# Side-chain changes in a minibinder against a Lachnoanaerobaculum helix-turn-helix protein

Target sequence: MAEINRIDYELIVSATKGNMADIGKILENFSGKIEKVIYHLAPWLPEECRKDCKQEVMIMLVQLIQTKFKV

Starting binder sequence: QRKKEYEKVAKEVEKELEEEIKEDEEELEEIIEELQELESSGNKSKKDKEKMAQVIFQIILIMARIVVKKVTIKFMAELFELFIEAAEKQQ

Folding the sequences together gives this model.
């Protein structure tokens, strides 16, 4: 079962207006994929470092949505 | 028109992150050279071994920074496609 490949249109519109909760919901759909890509790129990193990397990616994506896609 | 705006923004962000990655890669290369110099010395004191551990830890941190930025670029592109699809459905 694909985790999430489709996201509700209304959720995207709300996220582009800066709603933090809805931005978080969008990114939760990507959370599993992000973790898998990090592991693929850097399997040698300790698990705690990979978790930190995932959180940093999520933070950067939130900032990008809030600052670049708001218009 | 919105598609062109999103493509421009995504390209600018990608370019900024790629420049940051290049700076990190240059810093990484310098620190790897430092480790190689430390490794090439003969006897290694406790102080030398502590310095090598610090350099190795620094290498790991810089590599993690690079991974974060590369993954961010990838998923920014996926988010951009979602926002384009949503904008097109509004029309």
């Amino acid at each position: 079962m694909a985790e999430i490949n489709r996201i509700d249109y209304e959720l995207i519109v709300s996220a582009t207006k800066g709603n933090m909760a809805d931005i978080g919901k969008i990114l939760e759909n990507f959370s599993g994929k992000i973790e898998k890509v990090i592991y693929h790129l850097a399997p040698w990193l300790p698990e705690e470092c990979r978790k930190d990397c995932k959180q940093e990616v999520m933070i950067m994506l939130v900032q990008l949505i809030q600052t670049k896609f708001k218009v | 028109q919105r598609k062109k705006e999103y493509e421009k923004v995504a390209k600018e962000v990608e370019k900024e992150l790629e420049e940051e990655i290049k700076e990190d890669e240059e810093e990484l290369e310098e620190i790897i050279e430092e480790l190689q110099e430390l490794e090439s010395s003969g006897n290694k004191s406790k102080k030398d071994k502590e310095k090598m551990a610090q350099v190795i830890f620094q290498i790991i941190l810089i590599m993690a920074r690079i991974v974060v930025k590369k993954v961010t670029i990838k998923f920014m592109a996926e988010l951009f496609e979602l926002f384009i699809e949503a904008a097109e459905k509004q029309q």

The target is a helix-turn-helix conjugative transposon-like domain-containing protein from Lachnoanaerobaculum, or possibly one domain of it. The site is mostly helical and hydrophobic. Helix 2 of the 91-residue binder runs from target W44, past I38, V57, F30 and L61, to I12 and Y9, with the charged target K33 along the way. Binder helix 1 meets target L64, K68 and F69.

All structures and outcomes here are computed predictions, not experimental measurements. Each variant is made from, and compared with, the best design so far, called the reference.

## 1. I60E and F75R

Binder I60 only grazes target L45, whereas F75 lies against target F30, K33, I34, V37 and L61. Predicted affinity following I60E and F75R turns out far lower, and the starting design remains the reference. The variant cannot be placed reliably on the target, so its contacts are unknown. A likely cause is the cost of burying arginine's charge among mostly nonpolar residues, though I60E may contribute.

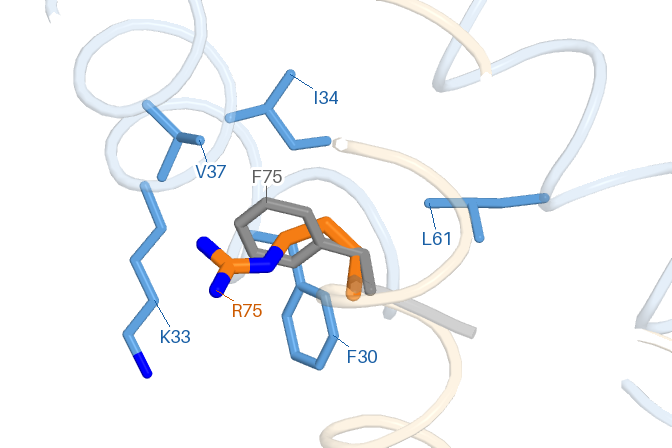
F75R beside target F30, K33, I34, V37 and L61, with the old side chain in gray, the new one in orange and target residues in blue. In every panel, a dashed line is a polar contact in that particular model; some don't hold up in repeat predictions, and the text doesn't count them.

## 2. A64F and F83R

Binder A64 lightly touches target C53, and F83 rests on target I12, T16, I65 and F69. Introduce A64F and F83R, and the result is a steep decline in predicted binding, so neither is kept. No dependable bound arrangement emerges. A ring may be too bulky at position 64, and arginine may suit the hydrophobic surroundings of position 83 poorly.

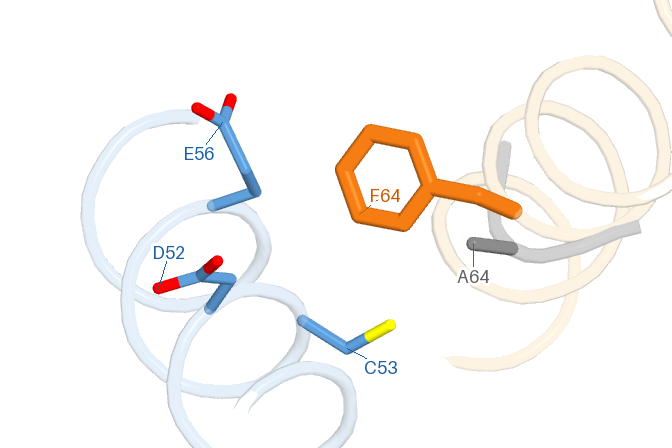
A64F near target D52, C53 and E56, with the variant laid onto the earlier design's pose.

## 3. M63E and F75M

Binder M63 leans on target W44, while F75 occupies the patch around target F30 and L61. The form with M63E and F75M is predicted to grip the target more tightly and becomes the reference. E63 stays against W44 and adds a hydrogen bond to it. M75 keeps the old ring's partners except target V37, and binder E78 now lies against target K33. The hydrogen bond could help, as could a flexible side chain that remains nonpolar, but the two effects are not separated.

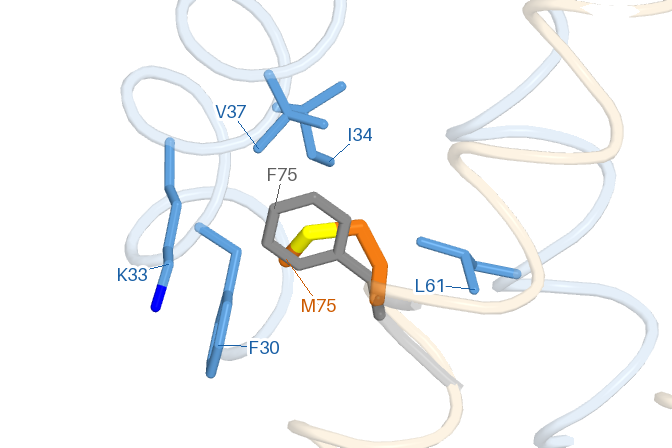
F75M among target F30, K33, I34, V37 and L61.

## 4. A64G and L82V

In the reference, binder A64 skims target L45, C49 and C53, and L82 contacts target I12 and F30. Computed affinity following A64G and L82V turns out higher, and both changes are carried forward. G64 makes only faint contact, and V82 switches to target I7. Binder L79 and F80 gain target F69 and binder F83 gains target I26, although binder V9 and A86 lose contacts. The smaller residues may let helix 2 settle more closely into the site.

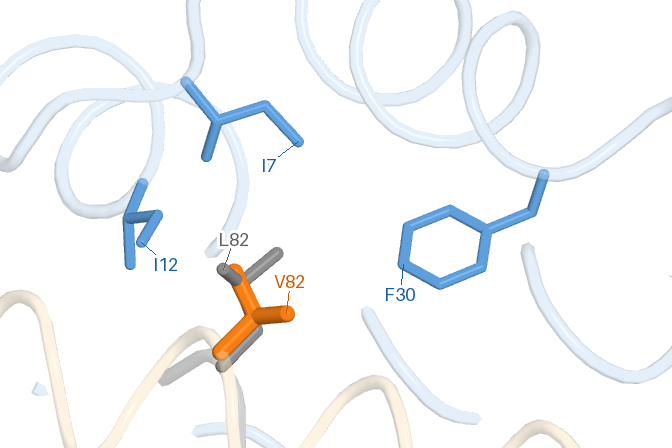
L82V with target I7, I12 and F30.

## 5. K70E, E78L and F80Q

Binder K70 hardly reaches target L41, E78 forms a salt bridge with target K33, and F80 meets target F69. Introduce K70E, E78L and F80Q, and what follows is a decline in modelled binding, leaving the reference in place. E70 remains peripheral. L78 touches target F30 and K33 but cannot pair with a charge, and Q80 finds no lasting partner. Losing the salt bridge, the aromatic contact or both plausibly outweighs the new packing.

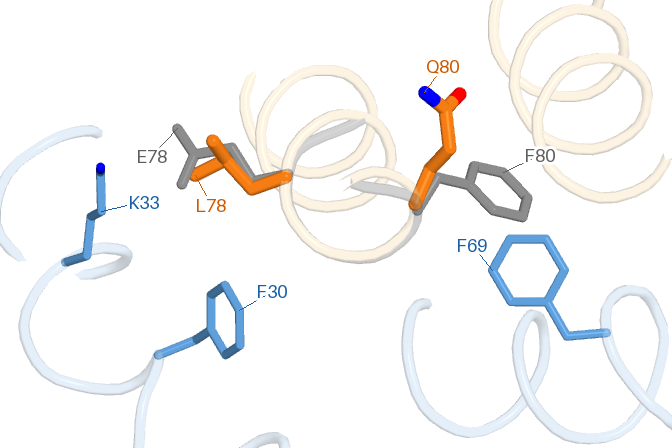
E78L and F80Q with target F30, K33 and F69.

## 6. E63W and Q90L

Binder E63 lies against target W44 and hydrogen-bonds to it, while Q90 contacts target Y9. The form with E63W and Q90L is expected to hold the target far less tightly and is dropped. W63 touches target W44 and L45 without the hydrogen bond, and L90 stays on Y9. Binder L79 and F80 lose target F69, which suggests that the helix shifts, perhaps to accommodate the large indole ring.

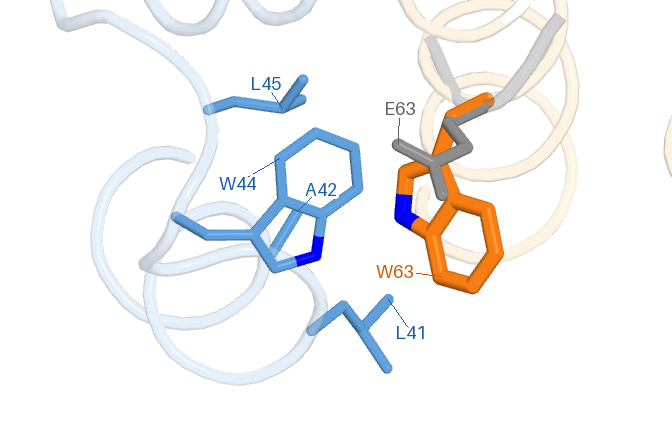
E63W beside target L41, A42, W44 and L45.

## 7. Y6N, L79V and Q90H

Binder Y6 contacts target F69 and K70 and hydrogen-bonds to the latter's backbone. Binder L79 touches target L27, F30, L61 and F69, and Q90 touches target Y9. Predicted affinity following Y6N, L79V and Q90H turns out higher, making this variant the reference.

N6 preserves the backbone hydrogen bond and the F69 contact, V79 sits against target F30 and I65, and H90 stays on Y9. Binder F80 gains target K68, and I84 gains target F69. Shorter side chains at 6 and 79 may allow a closer fit around F69, though no single change can be credited.

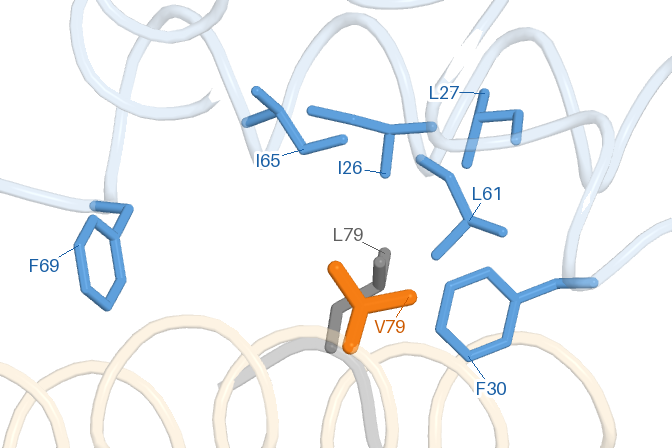
L79V among target I26, L27, F30, L61, I65 and F69.

## 8. N6F and V67W

Binder N6 touches target F69 and bonds to the target K70 backbone, while V67 rests on target I38 and C53. Introduce N6F and V67W, and the result is a large decline in predicted binding, so the reference stands. F6 lacks the hydrogen bond and contacts target I12, T16 and F69, and W67 moves to target L41 and A42. Binder R2 leaves target K70 and V71 for Y9. The added bulk appears to displace helix 1 from the target's C-terminal tail.

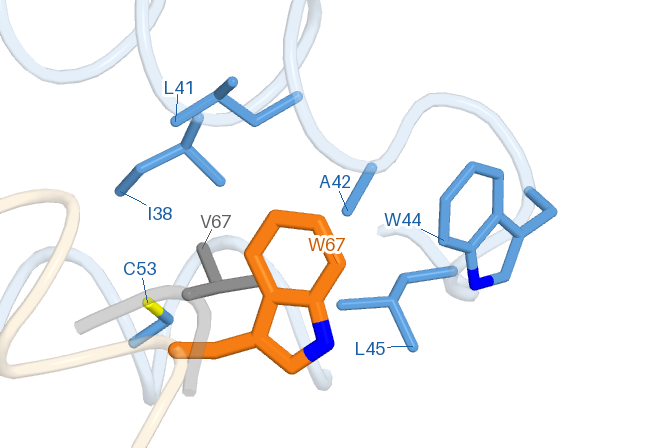
V67W with target I38, L41, A42, W44, L45 and C53.

## 9. N6S and I84V

Binder N6 and I84 both contact target F69, and N6 also bonds to the target K70 backbone. The form with N6S and I84V grips the target less tightly in the prediction and is not kept. V84 still reaches F69, but S6 only brushes it and loses the hydrogen bond. Binder R2 also loses its bond to the target V71 backbone. Serine is probably too short to secure the tail.

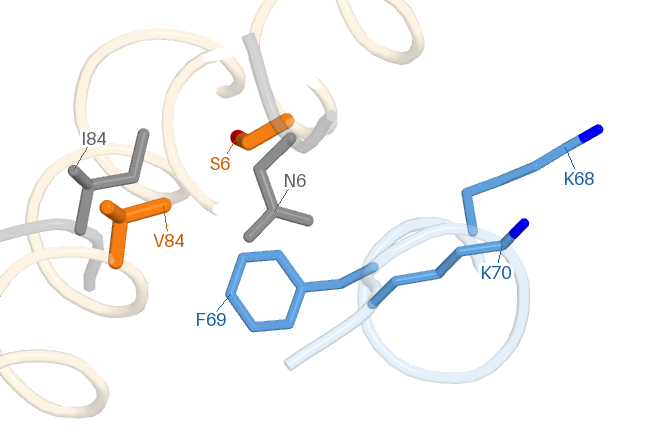
N6S and I84V near target K68, F69 and K70.

## 10. K74H, M75A and A86G

Binder K74 touches target V37 and sits near the like charge of target K33. Binder M75 contacts target F30, K33, I34 and L61, while A86 skims target I7, Y9 and I12. Computed affinity following K74H, M75A and A86G turns out lower, and the reference is unchanged. H74 keeps V37 without the charge conflict, but A75 and G86 scarcely reach the target. Lost packing at 75 probably outweighs any electrostatic relief, and glycine may also loosen the end of the helix.

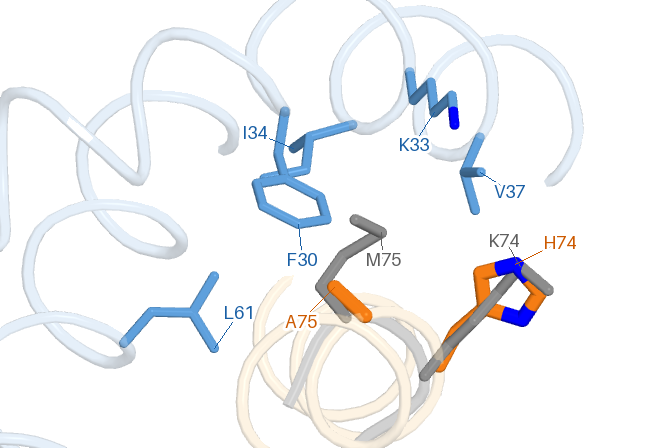
M75A and K74H with target F30, K33, I34, V37 and L61.

## 11. E63M and A86I

Binder E63 hydrogen-bonds to target W44, and A86 lies at the fringe of target I7, Y9 and I12. Introduce E63M and A86I, and there is no clear shift in predicted binding, so the reference is retained. M63 only grazes W44, whereas I86 settles against target I7, D8, Y9 and I12, and binder V82 loses I7. New packing may offset the lost hydrogen bond, or both changes may matter little.

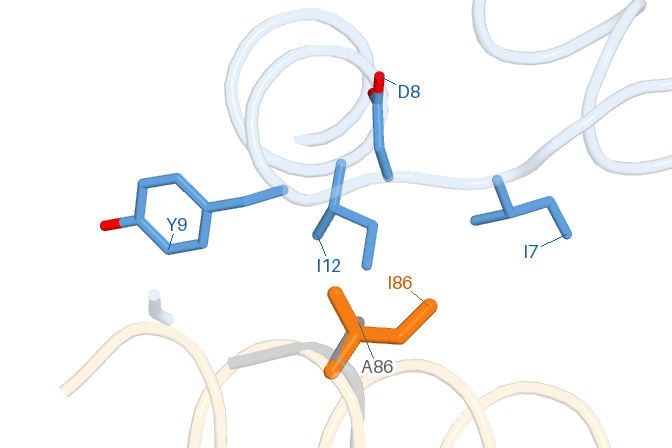
A86I beside target I7, D8, Y9 and I12.

## 12. N6S, K70R and E78S

Binder N6 bonds to the backbone of the target's tail, binder K70 lightly touches target L41, and E78 pairs with target K33. The form with N6S, K70R and E78S is predicted to grip far less tightly and is discarded. S6 contacts target F69 without the backbone bond, R70 remains peripheral, and S78 replaces the salt bridge with a hydrogen bond. Weakening polar anchors on both helices at once may account for the size of the drop.

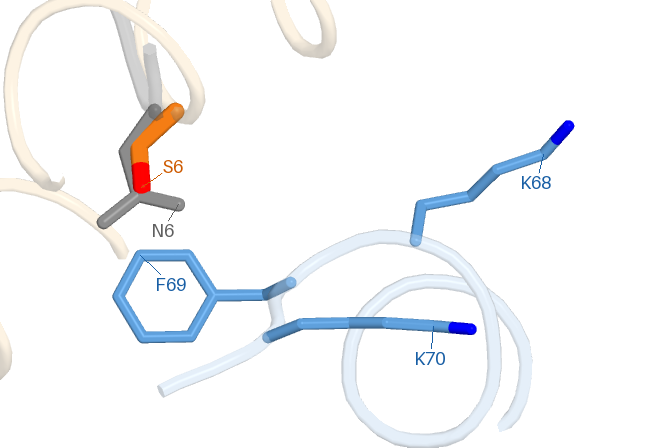
N6S near target K68, F69 and K70.

## 13. V13E and F83W

Binder V13 rests on target L64 and K68, and F83 sits among target I12, I26, I65 and F69. Modelled affinity following V13E and F83W turns out lower, and neither change is kept. E13 retains only L64, forming no salt bridge with K68. W83 keeps the old partners, adds target A15 and hydrogen-bonds to target T16, but binder V79, F80 and I84 all lose contacts. The larger ring may lift its neighbours away, and glutamate may be a poor match for the target leucine.

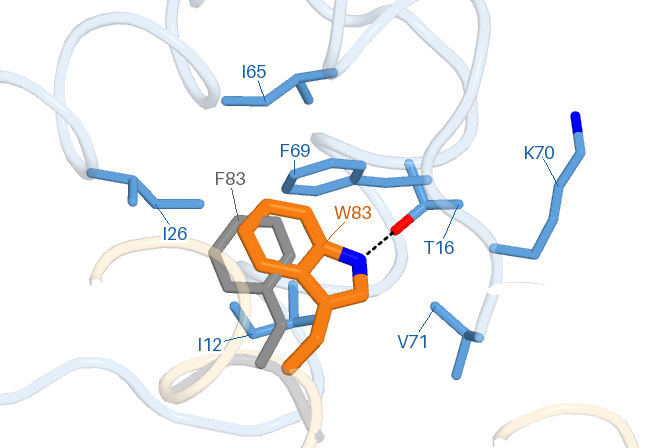
F83W among target I12, T16, I26, I65 and F69.

## 14. R2Y, V13I and F83R

Binder R2 contacts target K70 and V71 and bonds to the latter's backbone. Binder V13 touches target L64 and K68, and F83 occupies the hydrophobic patch around target I26 and I65. Introduce R2Y, V13I and F83R, and the outcome is a decline in predicted binding, with the reference unchanged.

I13 keeps its partners, but Y2 holds only target V71, and positions 2 and 6 both lose their bonds to the target backbone. R83 touches target I12 and F69 and hydrogen-bonds to T16, while giving up I26 and I65. Both the looser tail and the poorer hydrophobic fit are likely costs.

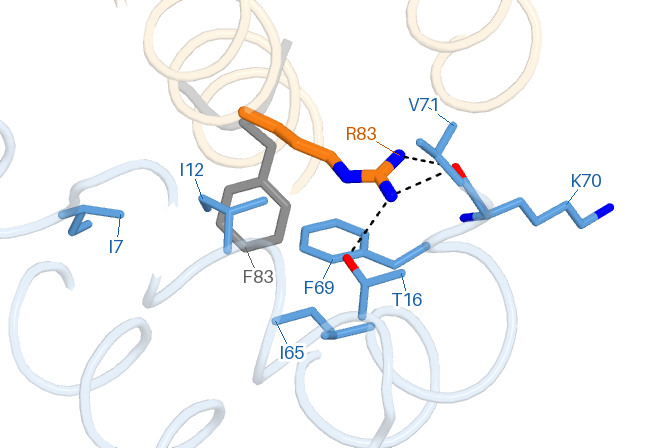
F83R with target I7, I12, T16, I65 and F69.

## 15. E78N and H90F

Binder E78 forms the salt bridge with target K33, and H90 lies on target Y9. The form with E78N and H90F is expected to hold the target less tightly and is set aside. F90 keeps the Y9 contact, whereas N78 only brushes target F30 and K33. The missing charge pair is the likeliest cause, in line with the variants carrying leucine or serine at 78.

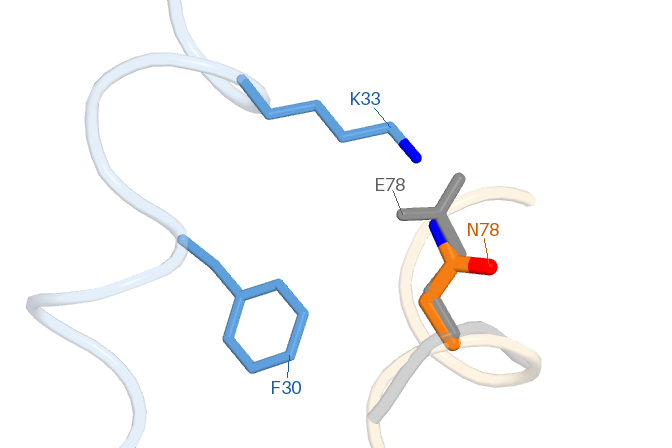
E78N beside target F30 and K33.

## 16. E63K and F83V

Binder E63 bonds to target W44, and F83 contacts target I12, I26, I65 and F69. Predicted affinity following E63K and F83V turns out far lower, so the reference stays. K63 lies against W44 but cannot accept its hydrogen bond, and V83 reaches only F69. Valine probably leaves much of the hydrophobic patch uncovered, and the charge reversal at 63 may add to the loss.

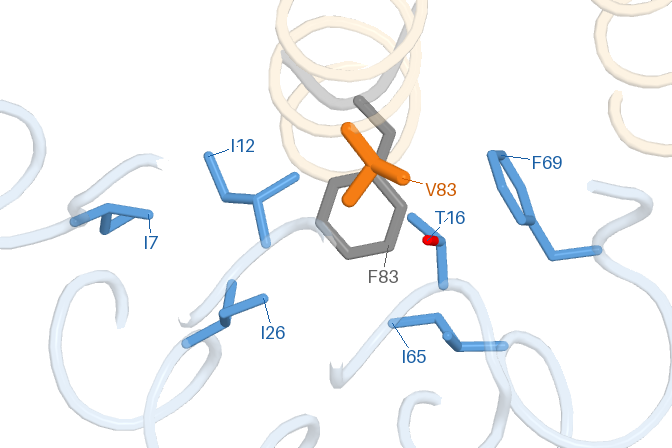
F83V among target I7, I12, T16, I26, I65 and F69.

## 17. G64Y and V79K

Binder G64 makes glancing contact with target L45 and C53, and V79 rests on target F30 and I65. Introduce G64Y and V79K, and the result is a sharp decline in computed binding, so neither is adopted. The complex is too uncertain for contacts to be assigned. Crowding at 64 and a buried charge at 79 are both plausible causes.

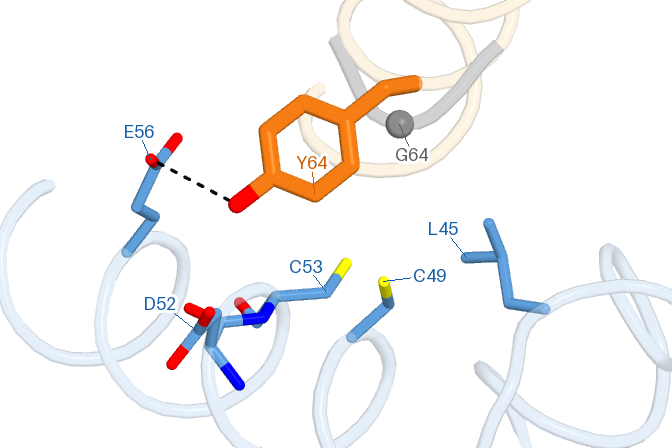
G64Y near target L45, C49, D52, C53 and E56.

## The final design

The best design overall is variant 7, which carries Y6N, M63E, A64G, F75M, L79V, L82V and Q90H. It is predicted to bind far better than the starting design, and its interface is modelled with confidence.

Final binder sequence: QRKKENEKVAKEVEKELEEEIKEDEEELEEIIEELQELESSGNKSKKDKEKMAQVIFQIILIEGRIVVKKVTIKMMAEVFEVFIEAAEKHQ

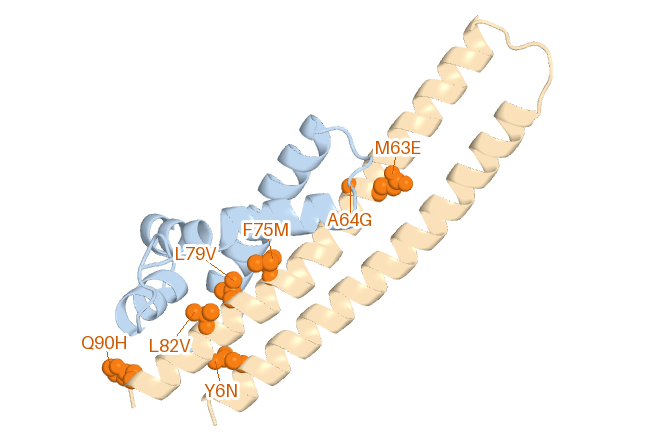
The whole final complex, with the target in pale blue, the binder in pale orange and the side chains that differ from the start as orange spheres.

## What the predictions favor

Every variant combines changes, so preferences at single positions are inferences. The predictions favor a hydrophobic face on binder helix 2 with closely matched side-chain sizes. Binder V67, V68, V71 and T72 cover the region around target I38, V57 and M60. Further along, the favored combination is a flexible methionine at 75, compact valines at 79 and 82, and phenylalanines at 80 and 83. Variants with a smaller, larger or charged residue at 83 all fare worse. Position 64 does best when very small, while 86 appears to tolerate isoleucine.

Around this face, the predictions favor well-placed polar groups. Binder E78 pairs with target K33, and binder R2 and N6 hydrogen-bond to the backbone of the target's tail. Binder E63 bonds to target W44, although methionine there does about as well when accompanied by A86I.

The features to avoid are positive charges at binder positions 75, 79 and 83, large rings at 63, 64 and 67, truncation at 75 or 83, and changes that break the salt bridge or the bonds to the tail. Extra contacts from a bigger side chain do not by themselves improve predicted binding, particularly when neighbouring residues lose theirs.